User: The target is a restriction endonuclease from Novacetimonas.

Target sequence: MGEKRKQTSSKTEVHNEPAIEVKSNKVTLTVLNDTIRKKESVGAELIAIVSTQGFTKPAREEAKKRNISVAVIPEAVIIEHRKDREKDKK

Starting nanobody: EVQLVESGGGLVQTGGSLRLSCTASGSISSFNFVGWYRQVPGTQYELVAGITSRGRIRYEDSVKGRFTISRDNAKNTLYLQMNSLKPEDTGMYYCAGFNIRRRYFSWGQGTQVTVSS

Folding the sequences together gives this model.
Amino acid sequence: MGEKRKQTSSKTEVHNEPAIEVKSNKVTLTVLNDTIRKKESVGAELIAIVSTQGFTKPAREEAKKRNISVAVIPEAVIIEHRKDREKDKK
Amino acid sequence: EVQLVESGGGLVQTGGSLRLSCTASGSISSFNFVGWYRQVPGTQYELVAGITSRGRIRYEDSVKGRFTISRDNAKNTLYLQMNSLKPEDTGMYYCAGFNIRRRYFSWGQGTQVTVSS
């Protein structure tokens, strides 16, 4: 006798693939919402967004509401990553 | 996924010093960027200091000259030496790491720093 309220009461459905997005420009509310839409359209759920230029206050507030982690990292991180990838081609 | 655990926070008077430690469960050098963030209640995290995989160091302007970040790859530990502390340095301090290739951003649970006047 199978009774499975587990799936109806605890969302056991597999979520879209978790996604982290990196932006080299300032993240506004429009940019955040557009990023969310684009990730969902390809079967991903945006769980974190990282910017080298920062976030506007509305974007930070919307990310918090949606449980999307935000962080600012130095641009040098992206530059070093590109250089490391160029070396790996050899 | 590499986990991060902070320690070393506490209560200190203005002008005092604290040293924060962040121990990684794996190779801390695997992060493209690892650093310290702090959160003033009701706001998002702000970068305080960080180190890239190539060793490039960045500081927030307000802490430059007072805080020193360092990394010990053999012990998989990141440090933040905080000198000349001010009340505005009060906050929850998080160690965080970012791995571009593996697409993850790890946070510790935080350590509280409180600077009294």

Expert: The structures and binding outcomes here are all predictions, with no experimental measurements behind them.

User: The first step changes the binder's R to K at position 56. What is the predicted effect on binding?

Expert: None. In CDR2, R56 rests against target A76, while lysine only grazes A76 and E80. Binder S53 gains a hydrogen bond to target E80, which may compensate. The parent sequence keeps R56.

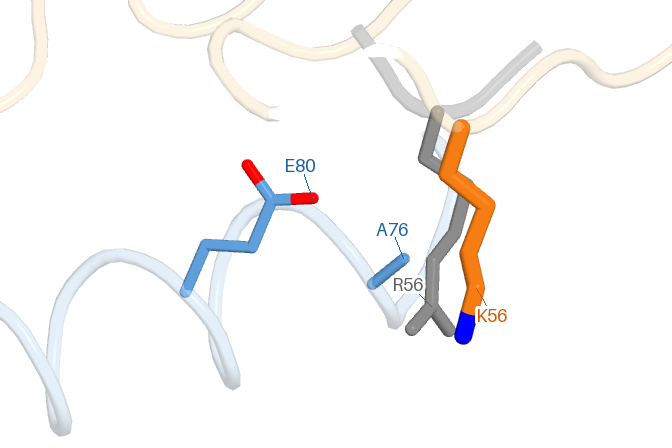
R to K at position 56 near target A76 and E80, with the old side chain gray, the new one orange and target residues blue. Only one of the repeated predictions is pictured each time, with dashes for its possible hydrogen bonds; some don't hold up in repeat predictions, and the text doesn't count them.

User: Is F to N at position 98 tolerated without loss of affinity?

Expert: No, predicted affinity falls sharply. F98 in CDR3 sits against target V22, V50 and I73, and the variant cannot be placed reliably. A small polar amide probably covers this hydrophobic patch poorly.

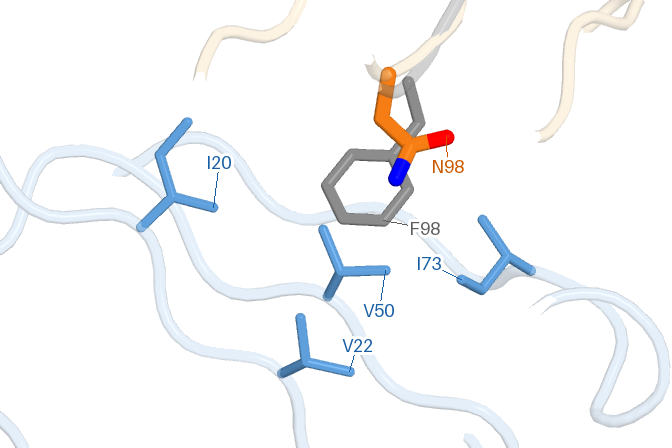
F to N at position 98, overlaid on the parent's pose, with target I20, V22, V50 and I73.

User: Does T to K at position 52 make binding stronger?

Expert: No, it is predicted to be far weaker, with no dependable pose. T52 in CDR2 nestles against target E80 and hydrogen bonds to it. Lysine has the complementary charge but is probably too long for the space.

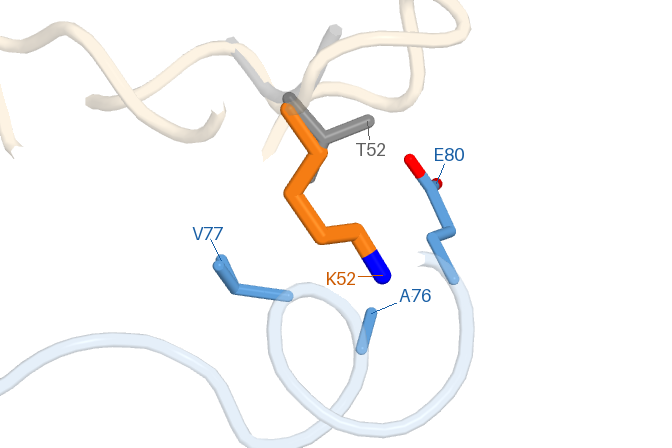
T to K at position 52, overlaid on the parent's pose, with target A76, V77 and E80.

User: How would binding shift with I to L at position 100?

Expert: It is expected to strengthen, and L100 joins the parent sequence. Either side chain in this CDR3 position meets target H81, but binder F98 gains target A71, while binder F105 moves from A71 to A48. Leucine's different branching may let its neighbours settle better.

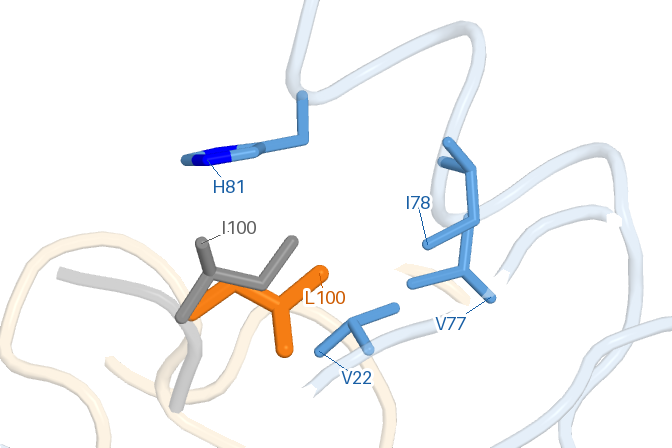
I to L at position 100, with target V22, V77, I78 and H81.

User: On this new parent sequence, is T to K at position 52 an upgrade?

Expert: No, again a large predicted downgrade. Threonine's hydrogen bond to target E80 is given up and no convincing pose emerges, so L100 does not rescue this change.

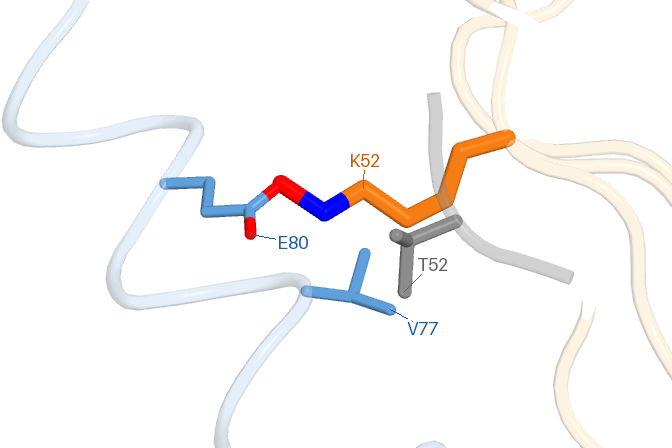
T to K at position 52, with target V77 and E80.

User: Briefly, what follows from F to L at position 33?

Expert: A steep predicted decline. F33 in CDR1 lies across target I73, P74 and V77, and the variant's placement is uncertain. Leucine is hydrophobic too, so the ring's broad, flat shape seems to matter.

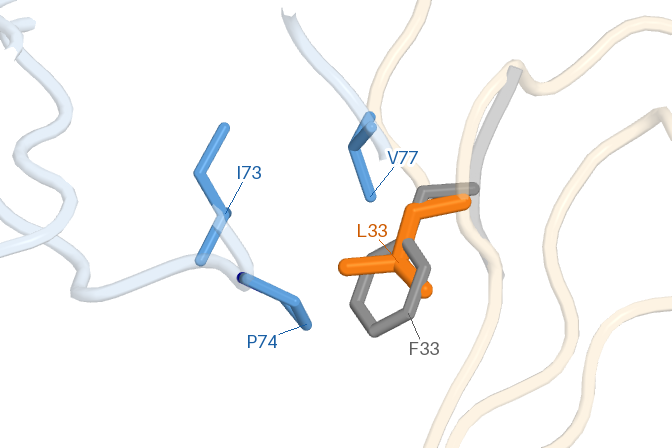
F to L at position 33, with target I73, P74 and V77.

User: Is R to Y at position 103 tolerated?

Expert: Yes, with predicted affinity about unchanged. Both side chains lean on target P18 from CDR3, a contact that needs no positive charge. The parent sequence keeps R103.

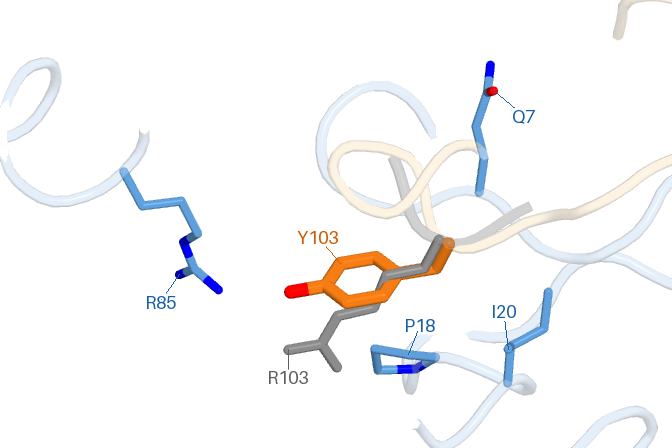
R to Y at position 103, with target Q7, P18, I20 and R85.

User: Do N to T at position 32, R to I at position 103 and Y to W at position 104 together strengthen binding?

Expert: No, modelled binding is much weaker, with no reliable pose. In the parent, N32 skims target V77 and H81, R103 meets target P18, and Y104 grazes target I20. These modest contacts do not reveal which change is responsible.

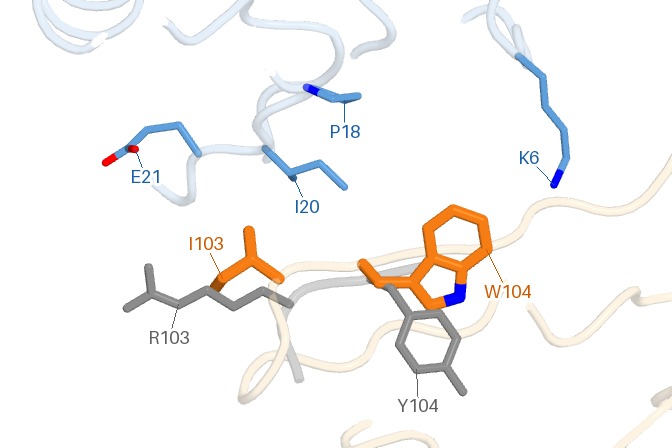
R to I at position 103 and Y to W at position 104, with target K6, P18, I20 and E21.

User: How would binding shift with T to P at position 52, S to T at position 53 and L to V at position 100?

Expert: It is predicted to weaken greatly, leaving the pose unresolved. Proline has no hydroxyl for target E80, which binder S53 only brushes, and valine has less reach toward target H81. Any of the three changes could contribute.

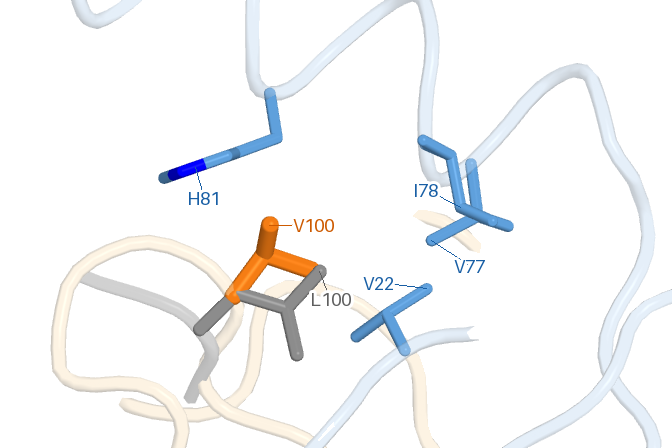
L to V at position 100, with target V22, V77, I78 and H81.

User: Is R to H at position 58 an upgrade?

Expert: Yes, a predicted upgrade, and H58 enters the parent sequence. Both residues press on target P74 from CDR2. A compact ring may suit proline's surface, though the unchanged contacts do not explain the gain.

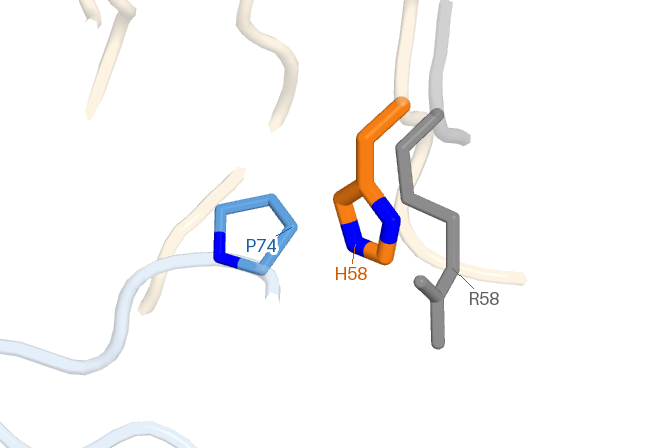
R to H at position 58, with target P74.

User: In brief, what comes of S to G at position 53, R to A at position 103 and Y to F at position 104?

Expert: A large predicted improvement, and all three are carried forward. G53 gives up a hydrogen bond to target E80. R103, which in this parent hydrogen bonds to target I20's backbone and forms a salt bridge with E21, yields to an alanine against target A19. F104 still only grazes target I20.

The pose shifts: binder Y45, L47 and T52 gain target G2, I73 and V77 respectively, while L47 leaves target P74 and F98 leaves target I73. The new seating may outweigh the lost polar bonds, but no single change can take the credit.

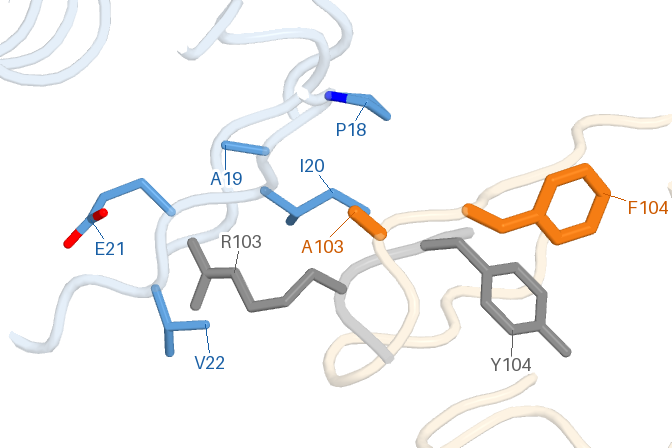
R to A at position 103 and Y to F at position 104, with target P18, A19, I20, E21 and V22.

User: Is R to K at position 101 tolerated?

Expert: Yes, computed affinity holds about level. Either CDR3 residue forms a salt bridge with target D88, suggesting that the shared positive charge suffices, although contacts with target G2 and V77 drop away. R101 stays.

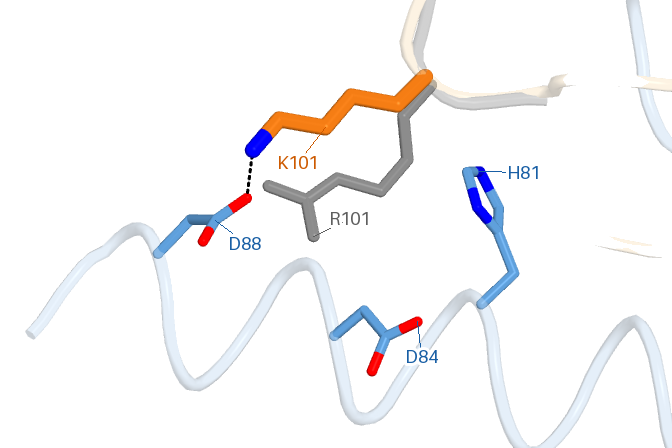
R to K at position 101, with target H81, D84 and D88.

User: Does F to V at position 104 give stronger binding?

Expert: No, the prediction is comparable. Both residues only skim target I20. Binder F98 and L100 gain hydrophobic contacts while F33, Y45 and T52 lose some packing, perhaps an even trade. F104 stays.

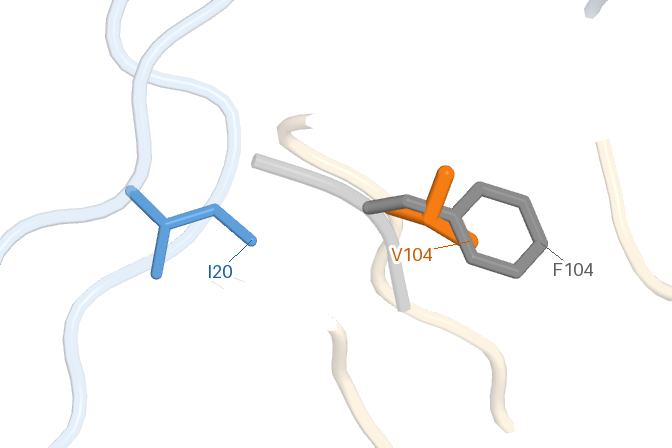
F to V at position 104, with target I20.

User: How would binding respond to H to I at position 58, R to H at position 101 and A to W at position 103?

Expert: It is expected to weaken sharply. I58 keeps target P74, H101 swaps the salt bridge with target D88 for contact with H81, and W103 spreads over target P18, I20 and V22. The pose shifts, drawing binder F33 off target I73 and binder Y37 off target A71. Lost charge and added bulk are both plausible causes.

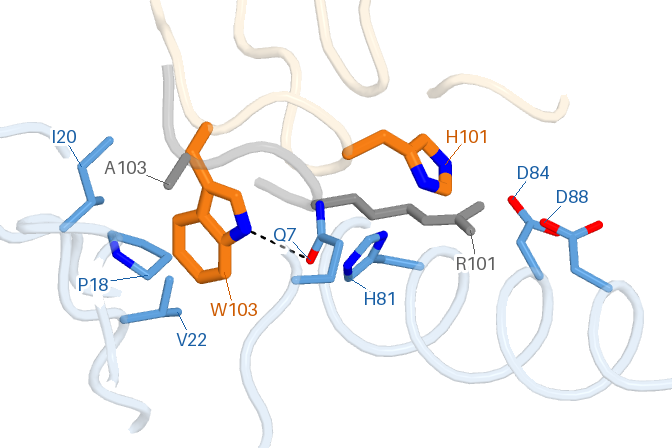
A to W at position 103 and R to H at position 101, with target Q7, P18, I20, V22, H81, D84 and D88.

User: Is F to L at position 104 an upgrade?

Expert: No, a predicted downgrade. Like phenylalanine, leucine hardly reaches target I20. The surrounding rearrangements resemble those with valine, so the contacts do not explain why leucine fares worse.

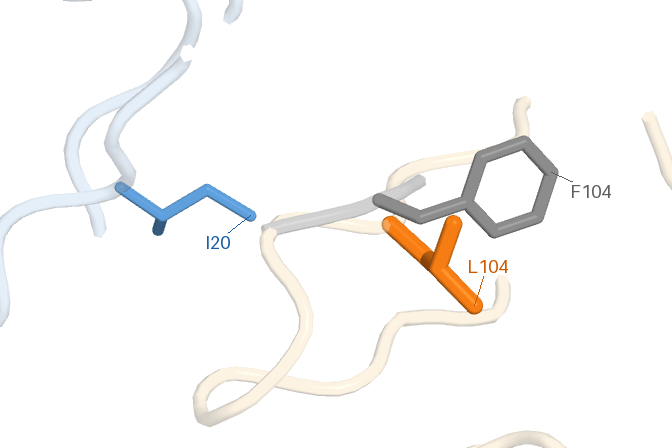
F to L at position 104, with target I20.

User: Sum up the effect of F to L at position 33, N to G at position 99 and F to S at position 105.

Expert: A large predicted decline, in a different pose. L33 leaves target I73, P74 and V77 for I20. G99 makes a backbone hydrogen bond with target V72, whereas N99 grazes target I20. S105 meets target P74 in place of the ring's partners R5, I20, I47, A48 and S69. Removing two aromatic anchors together probably unseats the binder.

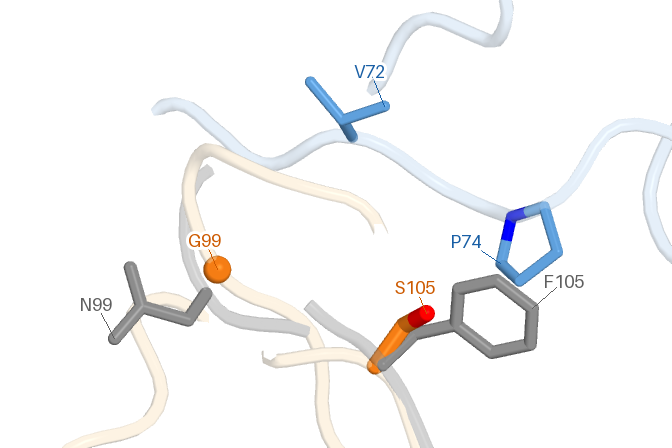
F to S at position 105 and N to G at position 99, with target V72 and P74 and the parent overlaid on the new pose.

User: Is T to S at position 52 tolerated?

Expert: Yes, expected affinity is about the same. Serine loses the packing against target V77 and E80 but keeps the hydrogen bond to E80, suggesting that a small hydroxyl side chain is what counts. T52 stays.

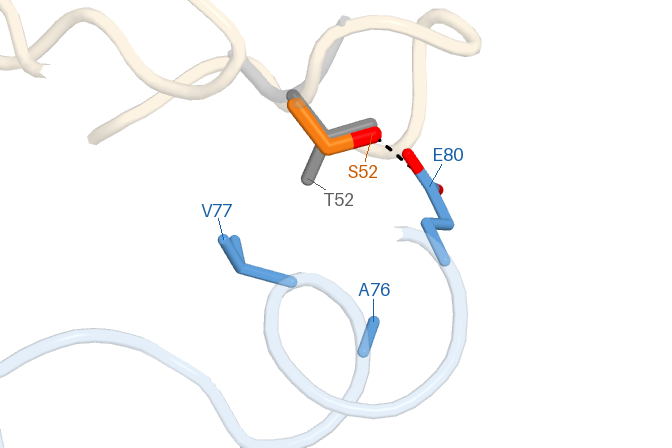
T to S at position 52, with target A76, V77 and E80.

User: Do R to H at position 54, F to H at position 98 and F to I at position 105 strengthen binding?

Expert: No, it is predicted to be far weaker. In CDR2, H54 replaces a salt bridge to target D84 with a hydrogen bond. The more polar H98 trades target V50 and A71 for I73, and I105 retains only target I20 and A48. Contacts with target A19 and S69 also vanish elsewhere. These losses may add up, but their shares are unknown.

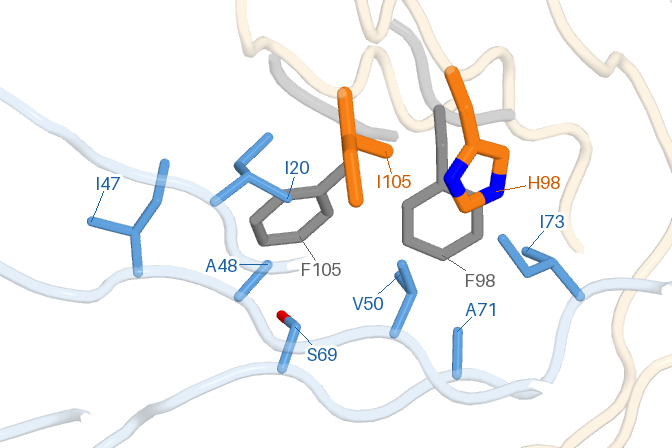
F to I at position 105 and F to H at position 98, with target I20, I47, A48, V50, S69, A71 and I73.

User: Which design is best overall, and what does this target want?

Expert: The best carries G53, H58, L100, A103 and F104, and is predicted to bind far better than the starting nanobody.

Final sequence: EVQLVESGGGLVQTGGSLRLSCTASGSISSFNFVGWYRQVPGTQYELVAGITGRGRIHYEDSVKGRFTISRDNAKNTLYLQMNSLKPEDTGMYYCAGFNLRRAFFSWGQGTQVTVSS

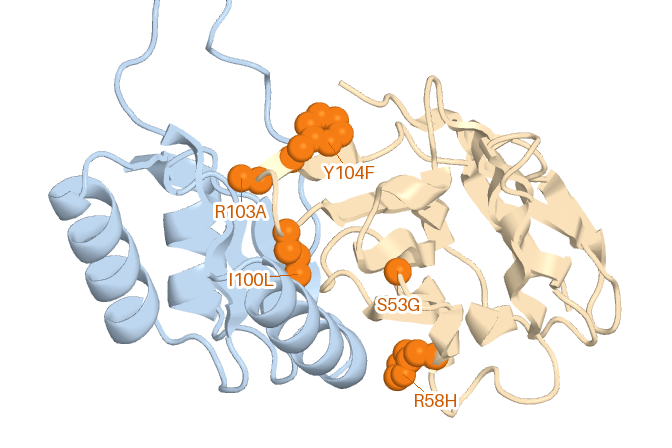
The final complex, with the target pale blue, the binder pale orange and side chains that differ from the start as orange spheres.

The predictions favor aromatic rings on the target's hydrophobic surface: binder F33 on target I73, P74 and V77, F98 on target V50 and A71, and F105 around target I20, I47 and A48. The binder's framework helps, with Y37 and W107 hydrogen bonding to the target backbone.

Along the target's helix, they favor a small hydroxyl residue at binder position 52 for E80, leucine at 100 against H81, and positive residues at 54 and 101 for D84 and D88, though those charges are only ever removed alongside other changes. Histidine is preferred to arginine at 58, and G53, A103 and F104 are favored as a set. The predictions argue against lysine at 52, leucine at 33 or 104, and a small polar residue such as asparagine at 98.